Student: The target is a DUF3168 domain-containing protein from Bacillales: MDFEEALRAELVTIDGLSNKVFPLNATEGTKPPYIIYVSSEGIQDKTLDGYQSNKEAPCEINIVHNSYENLKSMTKQVLDKIVSFEGRVIGKDGPFIQELSYDKPIELYENEISAYRSVINFTVNF

The starting binder is this nanobody: DVQLVESGGGLVQPGGSLRLSCAASGRTSSIYLMGWFRQAPGKEREFIGAITLETGTTYYALSEYGRFTISRDNSKNTLYLQMNSLRPEDTAVYYCAANSNPYLGNPAKYDYWGQGTLVTVSS

Predicted structure:
């Protein structure tokens, strides 16, 4: 199980999201709430001694909800889930997460669908 | 390669309006979205909003919602930021940015940046 598969497997365990977690874009016609994730699996770091085996994976999670109050609640649940990754294997047989850092969520409004969006940027090392 | 050039910055009084422009040139077909950021002295670069080039979907930082409008002129390959009801705290260097990937709010993820245009709001 690669990192993206493992990330999705973890996110679908959040209440109400079992079929609401999508890579890149939600399926057309999907109604909030839903989650979109964006990730490149990682770039090997290069040091003076050559390439290292560990990966750094930048990730972005977008939470979309019609209610600002419910967006705040779901954002907290997602952050709690992400923070739980540090120091364990994620998913069924995914990577071991050595380190995790995240930025304060950014709250947006999406005019075209009249919905609130929370954007979480985080980086994992595995 | 993509090149981004901002224009339209300057000095404006509180309560005033200003429209910033960002001309994109080069391999613009590879761009997924374009966005506006700003950086006040001594602060980190702050997301303002973005537009996807294929669908025209707009996203706005909730803290600035209602005062700023992002639009695009496809015939001129130009992105605009209309800023209304300006305040001294809006004084910053404003940057246009573009991304080939759908990363939205993190400035570290944008592939291309303009040089910035200074907006000064003073009484």
């Amino acid at each position: 199980m690669d990192f993206e598969e493992a990330l999705r497997a973890e996110l679908v365990t959040i209440d109400g999201l079992s079929n609401k977690v999508f890579p890149l874009n939600a399926t057309e016609g999907t109604k909030p709430p839903y989650i979109i994730y964006v990730s490149s699996e990682g770039i090997q770091d290069k040091t003076l001694d050559g390439y290292q085996s560990n990966k750094e994976a930048p990730c972005e999670i977008n939470i979309v909800h019609n209610s600002y109050e419910n967006l705040k609640s779901m954002t907290k649940q997602v952050l709690d889930k992400i923070v739980s990754f540090e120091g364990r294997v994620i998913g069924k047989d995914g990577p071991f997460i050595q380190e995790l850092s995240y930025d304060k969520p950014i709250e947006l409004y999406e005019n075209e669908i009249s919905a609130y969006r929370s954007v979480i940027n985080f980086t994992v090392n595995f | 390669d993509v090149q981004l050039v901002e224009s339209g910055g300057g000095l404006v009084q509180p309560g005033g309006s200003l429209r910033l422009s960002c001309a994109a040139s080069g391999r613009t077909s590879s761009i997924y979205l374009m966005g506006w950021f700003r950086q006040a002295p001594g602060k980190e670069r702050e997301f303002i909003g973005a537009i996807t080039l294929e669908t025209g979907t707009t996203y706005y930082a909730l803290s600035e919602y209602g005062r700023f409008t992002i639009s695009r002129d496809n015939s001129k390959n130009t992105l605009y930021l209309q800023m209304n009801s300006l305040r001294p705290e809006d004084t910053a260097v404003y940057y246009c940015a573009a991304n080939s990937n759908p990363y939205l709010g993190n400035p570290a993820k944008y592939d291309y940046w303009g040089q910035g245009t200074l907006v000064t709001v003073s009484s």

Tutor: All the structures and outcomes we discuss are computed predictions, unverified by measurement.

Student: Numbering sequentially along each chain, does Y103F/K109W in the binder's CDR3 impair binding?

Tutor: No, it is predicted to improve binding, and both swaps are kept. Y103 rests against target V38 and E60 and hydrogen-bonds to the backbone of S40 and P58. F103 gives up those bonds but lies against V38, P58, C59 and E60. W109 keeps the lysine's contact with target P58 and adds N121. Broader nonpolar contact may outweigh the lost bonds, though neither swap can take the credit alone.

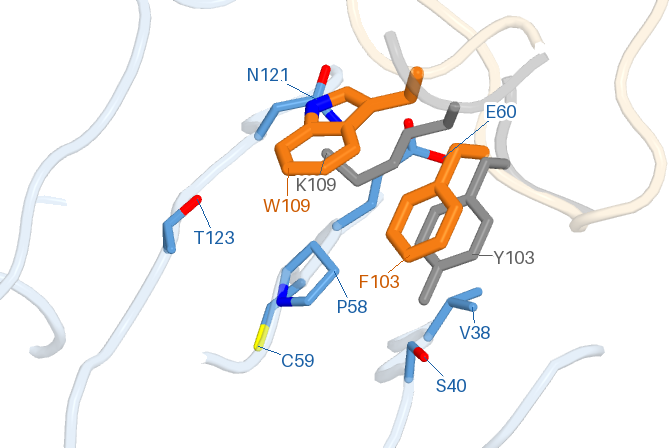
Y103F/K109W near target V38, S40, P58, C59, E60 and N121, with old side chains gray, new ones orange and target residues blue. Throughout, dashed lines are the polar contacts of just the one model drawn; only those that persist from model to model count as bonds in the text.

Student: Does P102T give the target a stronger partner than the best design so far?

Tutor: No, a weaker one is predicted, so proline stays. In CDR3, P102 sits against target V38, while threonine only grazes V38 and E60. Binder L62 gains target L108, but F103 loses P58 and C59, and binder G105 loses its backbone hydrogen bond to E60. Proline's rigidity may hold its neighbors in place.

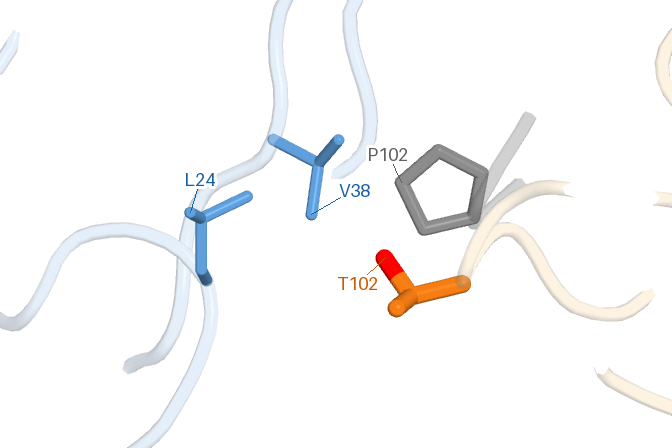
P102T beside target L24 and V38.

Student: Does L104Y weaken or strengthen the binder's grip?

Tutor: It weakens the predicted grip greatly, and leucine is retained. L104 in CDR3 touches target L108 and hydrogen-bonds through its backbone to E60. With tyrosine, the binder cannot be placed reliably, so there are no new contacts to interpret. The larger ring may simply not fit.

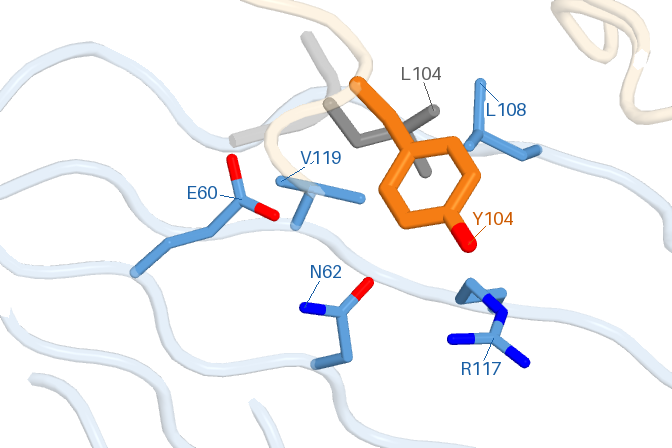
L104Y among target E60, N62, L108, R117 and V119.

Student: Would Y59N/F103R make the binder better?

Tutor: Probably not; it looks unchanged, and neither swap is kept. In CDR2, N59 preserves the tyrosine's contacts with target E110 and R117 and adds a hydrogen bond to R117. R103 retains only E60 from the phenylalanine's patch, and binder G105 loses its bond to E60. Binder T58 and W109 gain hydrogen bonds to target N111 and N121, respectively, so gains may offset losses.

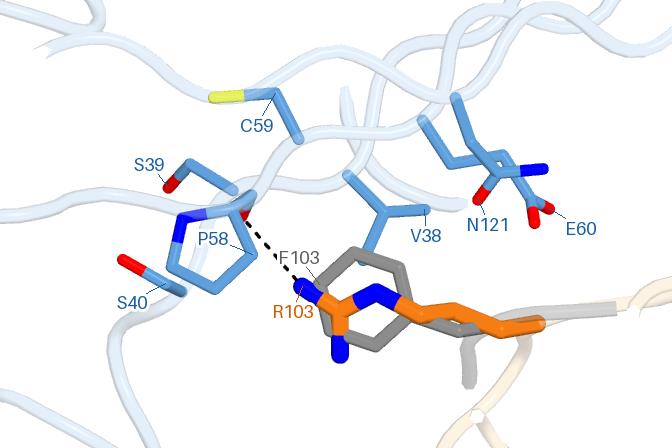
F103R near target V38, P58, C59 and E60.

Student: Does F103K/N106K impair binding?

Tutor: Yes, predicted binding is severely impaired, so both are dropped. Beforehand, F103 covers the target patch around V38 and P58, while binder N106 touches N121 and hydrogen-bonds to the target's D103. The lysine version has no dependable bound arrangement. A charge on that partly nonpolar patch may be costly, but this step cannot separate the swaps.

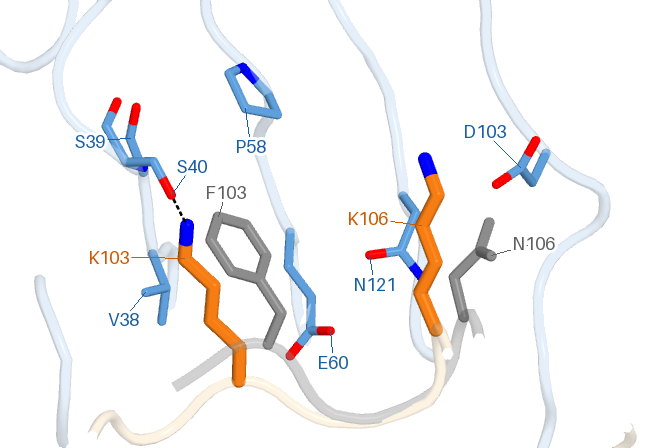
F103K/N106K with target V38, P58, E60, D103 and N121.

Student: Does G105V give the target a stronger partner than the best design so far?

Tutor: Yes, a stronger partner is predicted, and V105 is carried forward. Glycine offers only a backbone hydrogen bond to target E60. Valine preserves it and reaches the target's I106, L108 and V119, although binder N106 loses its bond to target D103. A compact side chain covering these hydrophobic strand residues plausibly helps in this version of CDR3.

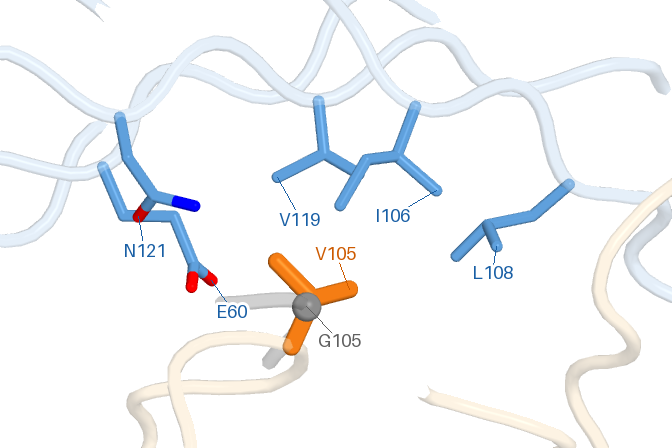
G105V facing target E60, I106, L108 and V119.

Student: Does T57K/Y59K in CDR2 weaken or strengthen the grip?

Tutor: Neither, the modelled grip is essentially unchanged, so T57 and Y59 stay. Binder position 57 shifts its contact from target E110 to E112. K59, like tyrosine, lies against E110 and R117. It forms a salt bridge with E110 but also brings its positive charge close to R117, so attraction and repulsion may cancel.

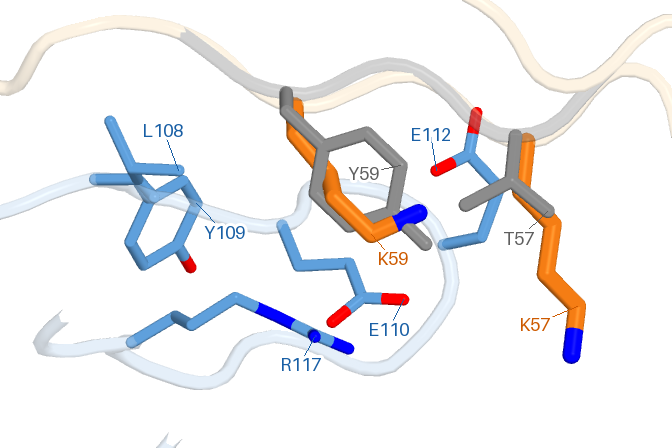
T57K/Y59K near target E110, E112 and R117.

Student: Would T57H make the binder better?

Tutor: Probably, yes, and it joins the best design so far. Threonine merely leans on target E110, whereas histidine hydrogen-bonds to it and rests against E112. Binder Y59 also gains a hydrogen bond to E110. The histidine ring seems to have the reach and geometry to engage both glutamates.

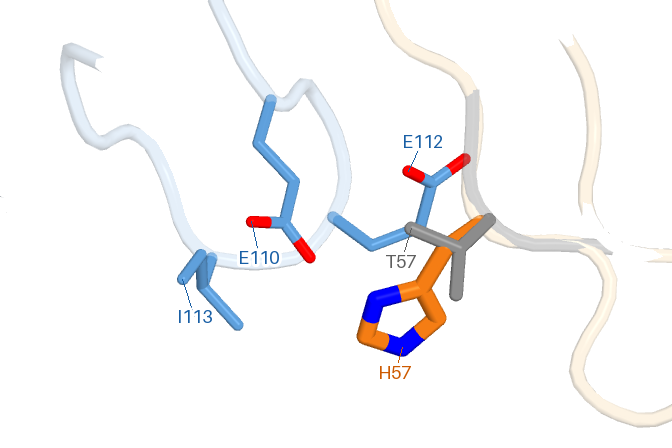
T57H beside target E110, E112 and I113.

Student: Does F103L impair binding?

Tutor: Yes, binding is predicted to suffer, so F103 remains. By now its ring contacts target V38, S39, I43, P58, C59 and E60, of which leucine keeps just V38 and E60. Binder P102 moves from target V38 to L24, and V105 loses its backbone bond to E60. Hydrophobicity alone appears insufficient to replace the broad, flat ring.

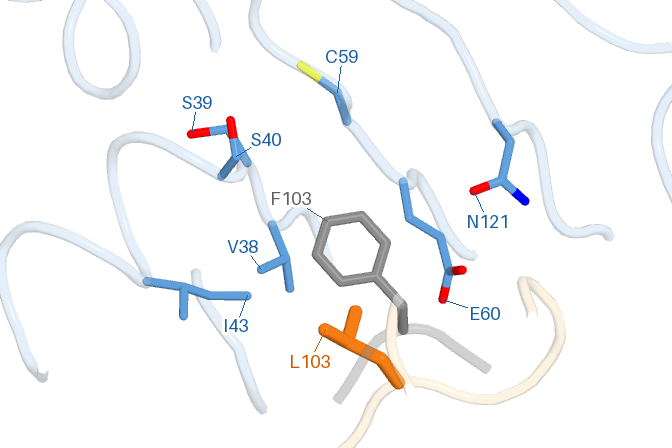
F103L among target V38, S39, I43, C59 and E60.

Student: Does G56A/S100R give the target a stronger partner?

Tutor: No, an equivalent one is predicted, and neither swap is adopted. Position 56 in CDR2 only brushes target E112 as either glycine or alanine. Position 100 in CDR3 makes no lasting target contact before or after. Binder P102 gains target L24, but the swapped positions seem too peripheral to matter much.

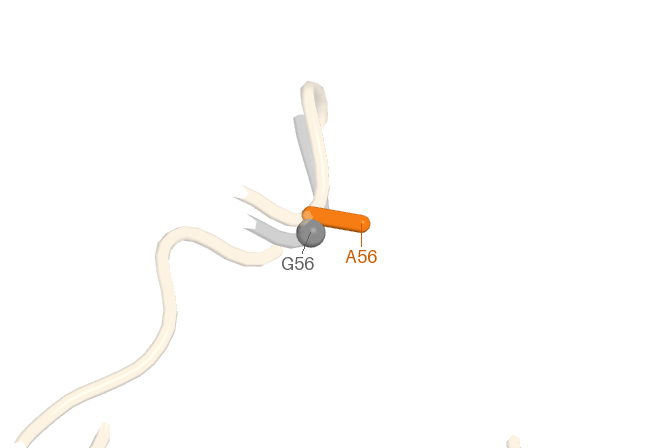
G56A, with no target residue close enough to be drawn.

Student: Does V105Q/N106Y weaken or strengthen the grip?

Tutor: It weakens the computed grip, so V105 and N106 stay. Q105 keeps the backbone bond to target E60 and the contacts with I106 and V119, and it hydrogen-bonds to N121, but it loses L108. Binder Y106 touches N121 as asparagine does. A long polar side chain may suit the hydrophobic patch poorly, or the bulky tyrosine may be responsible.

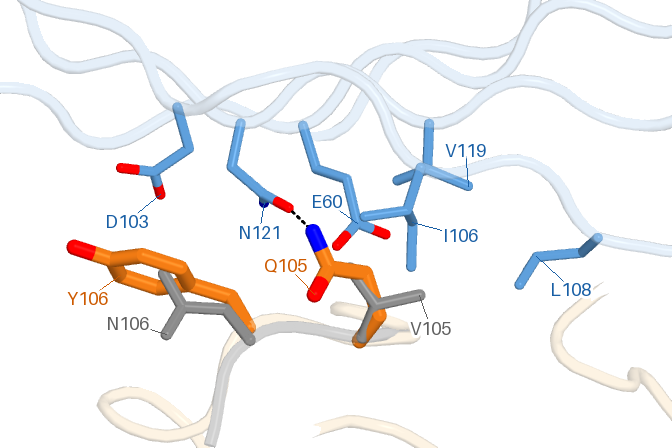
V105Q/N106Y near target E60, I106, L108, V119 and N121.

Student: Would Y32F make the binder better?

Tutor: Probably not; it looks unchanged, and tyrosine stays. Y32 in CDR1 hardly reaches target N25, and phenylalanine has no consistent contact at all. The hydroxyl appears to contribute little at this edge of the interface.

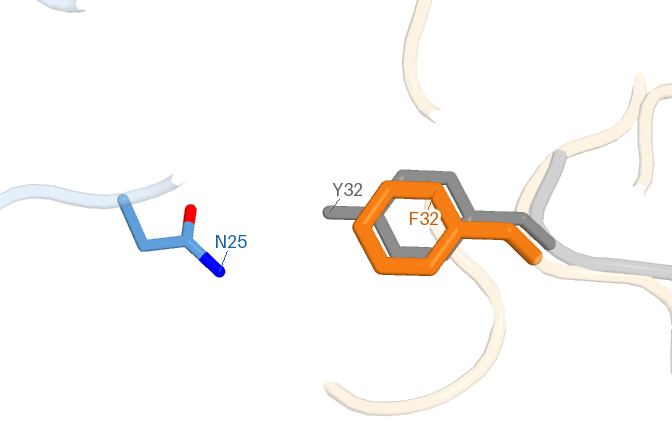
Y32F beside target N25.

Student: Does F103H impair binding?

Tutor: Yes, predicted binding falls sharply, and phenylalanine is kept. Histidine touches target V38 and E60 and hydrogen-bonds to E60, but loses S39, I43, P58 and C59. Binder L62 gains target L108, while V105 loses its backbone bond to E60. A smaller, more polar ring seems a poor substitute on this patch, even with a new hydrogen bond.

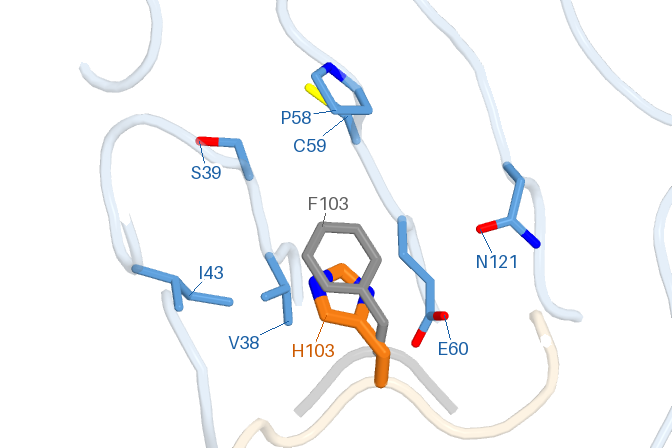
F103H among target V38, S39, I43, P58, C59 and E60.

Student: Does V105T give the target a stronger partner than the best design so far?

Tutor: No, an equivalent one is expected, so valine remains. Threonine has a similar branched shape and keeps target L108, V119 and the backbone bond to E60. It loses I106 but hydrogen-bonds to N121, which may be an even trade.

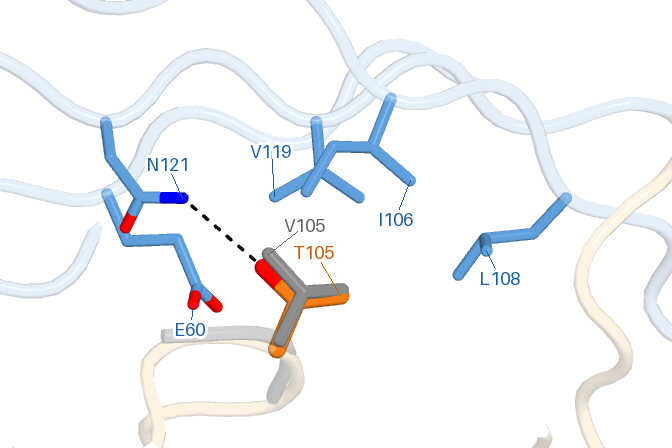
V105T facing target E60, I106, L108, V119 and N121.

Student: Does V105G/W109L weaken or strengthen the grip?

Tutor: Neither, the predicted grip is about the same, and V105 and W109 stay. Glycine keeps the backbone bond to target E60 but gives up I106, L108 and V119. L109 touches target P58 as tryptophan does. Binder L62 gains target L108, and F103 loses I43. Given valine's earlier benefit, the contacts do not explain this tie. L109 might compensate, but no step tests it alone.

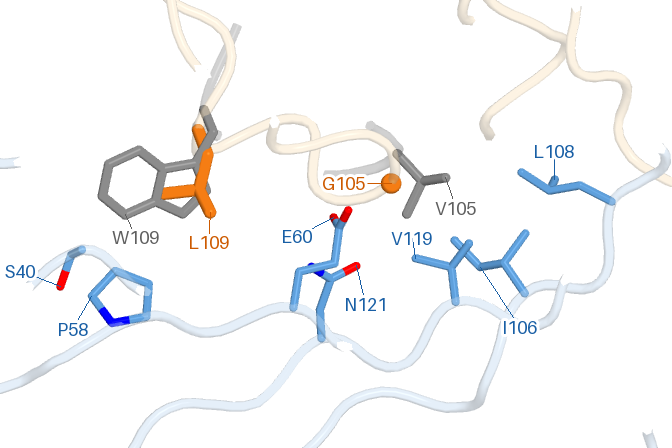
V105G/W109L near target P58, E60, I106, L108 and V119.

Student: Would H57T/N101S make the binder better?

Tutor: Probably not; it looks worse, so both are dropped. Threonine touches target E110 and hydrogen-bonds to E112, but the bonds to E110 from binder H57 and Y59 disappear. In CDR3, N101 rests on target I43, which the shorter serine scarcely reaches. The result fits histidine's earlier advantage, though either swap could contribute.

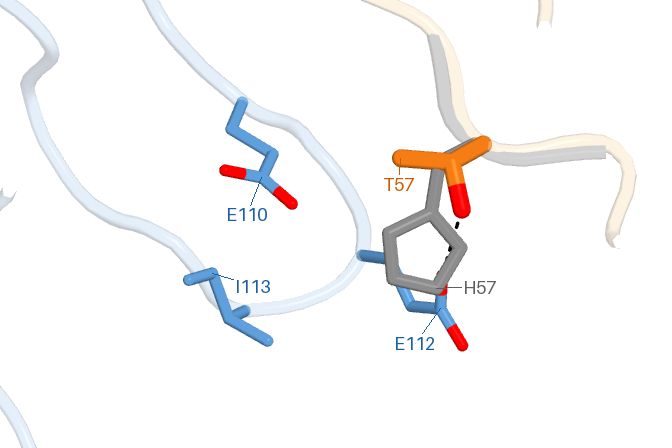
H57T beside target E110, E112 and I113.

Student: Does H57K impair binding?

Tutor: Yes, a large loss of binding is predicted, and histidine stays. Lysine still touches target E112 but loses the hydrogen bond to E110. Binder T58 also loses its hydrogen bonding to E112, while L62 gains target L108. This acidic stretch seems to reward well-placed hydrogen bonds more than positive charge alone.

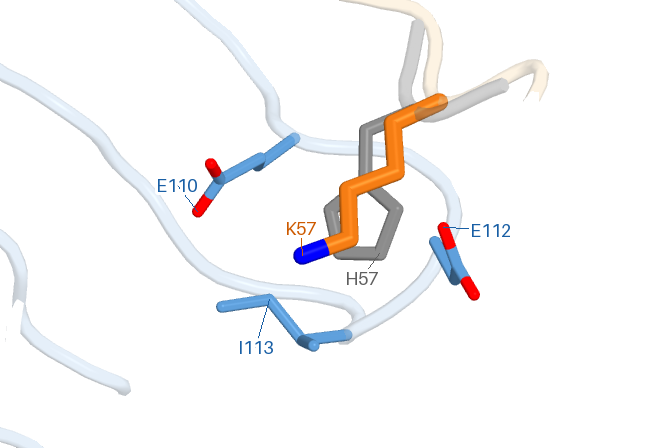
H57K beside target E110, E112 and I113.

Student: Which design comes out best overall?

Tutor: The one carrying T57H/Y103F/G105V/K109W, which is predicted to be far better than the start and has a confidently modelled interface: DVQLVESGGGLVQPGGSLRLSCAASGRTSSIYLMGWFRQAPGKEREFIGAITLETGHTYYALSEYGRFTISRDNSKNTLYLQMNSLRPEDTAVYYCAANSNPFLVNPAWYDYWGQGTLVTVSS

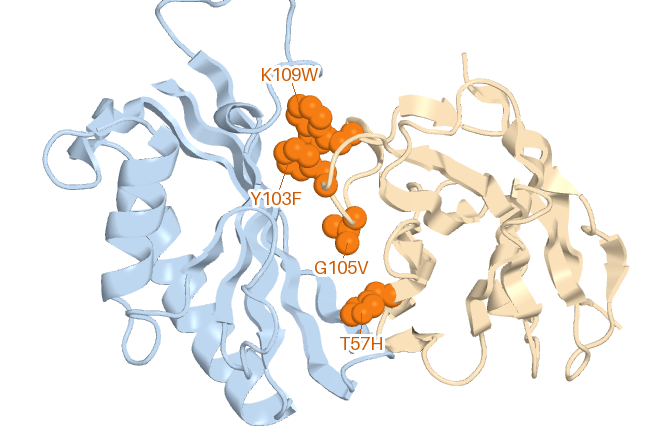
The whole final complex, with the target pale blue, the binder pale orange and the side chains of T57H/Y103F/G105V/K109W as orange spheres.

Student: What does this target want from a binder?

Tutor: The predictions favor a closely fitting, largely nonpolar CDR3. That means rigid P102 against target V38, the broad ring of F103 over the patch around V38, I43 and P58, and L104 against L108, with the backbones of binder 104 and 105 bonding to target E60. Position 105 suits compact valine or threonine, although glycine does as well when paired with L109. Binder W109 covers target P58, and N106 meets N121.

In CDR2, they favor hydrogen bonding, from H57 and Y59 to target E110 and from T58 to N111 and E112. The framework also contributes, though no step varies it: binder Y60 and L62 pair backbones with target Y109 and E107, binder F47 touches target L108, and binder Y65 bonds to target N111.

They disfavor threonine at binder 102, leucine or histidine at 103, tyrosine at 104 and lysine in place of H57, along with the pairs F103K/N106K, V105Q/N106Y and H57T/N101S. Arginine at 103 is tolerated alongside Y59N, but no step that adds lysine or arginine improves predicted binding. Despite the target's glutamates, the predictions favor shape and hydrogen-bond placement over added positive charge.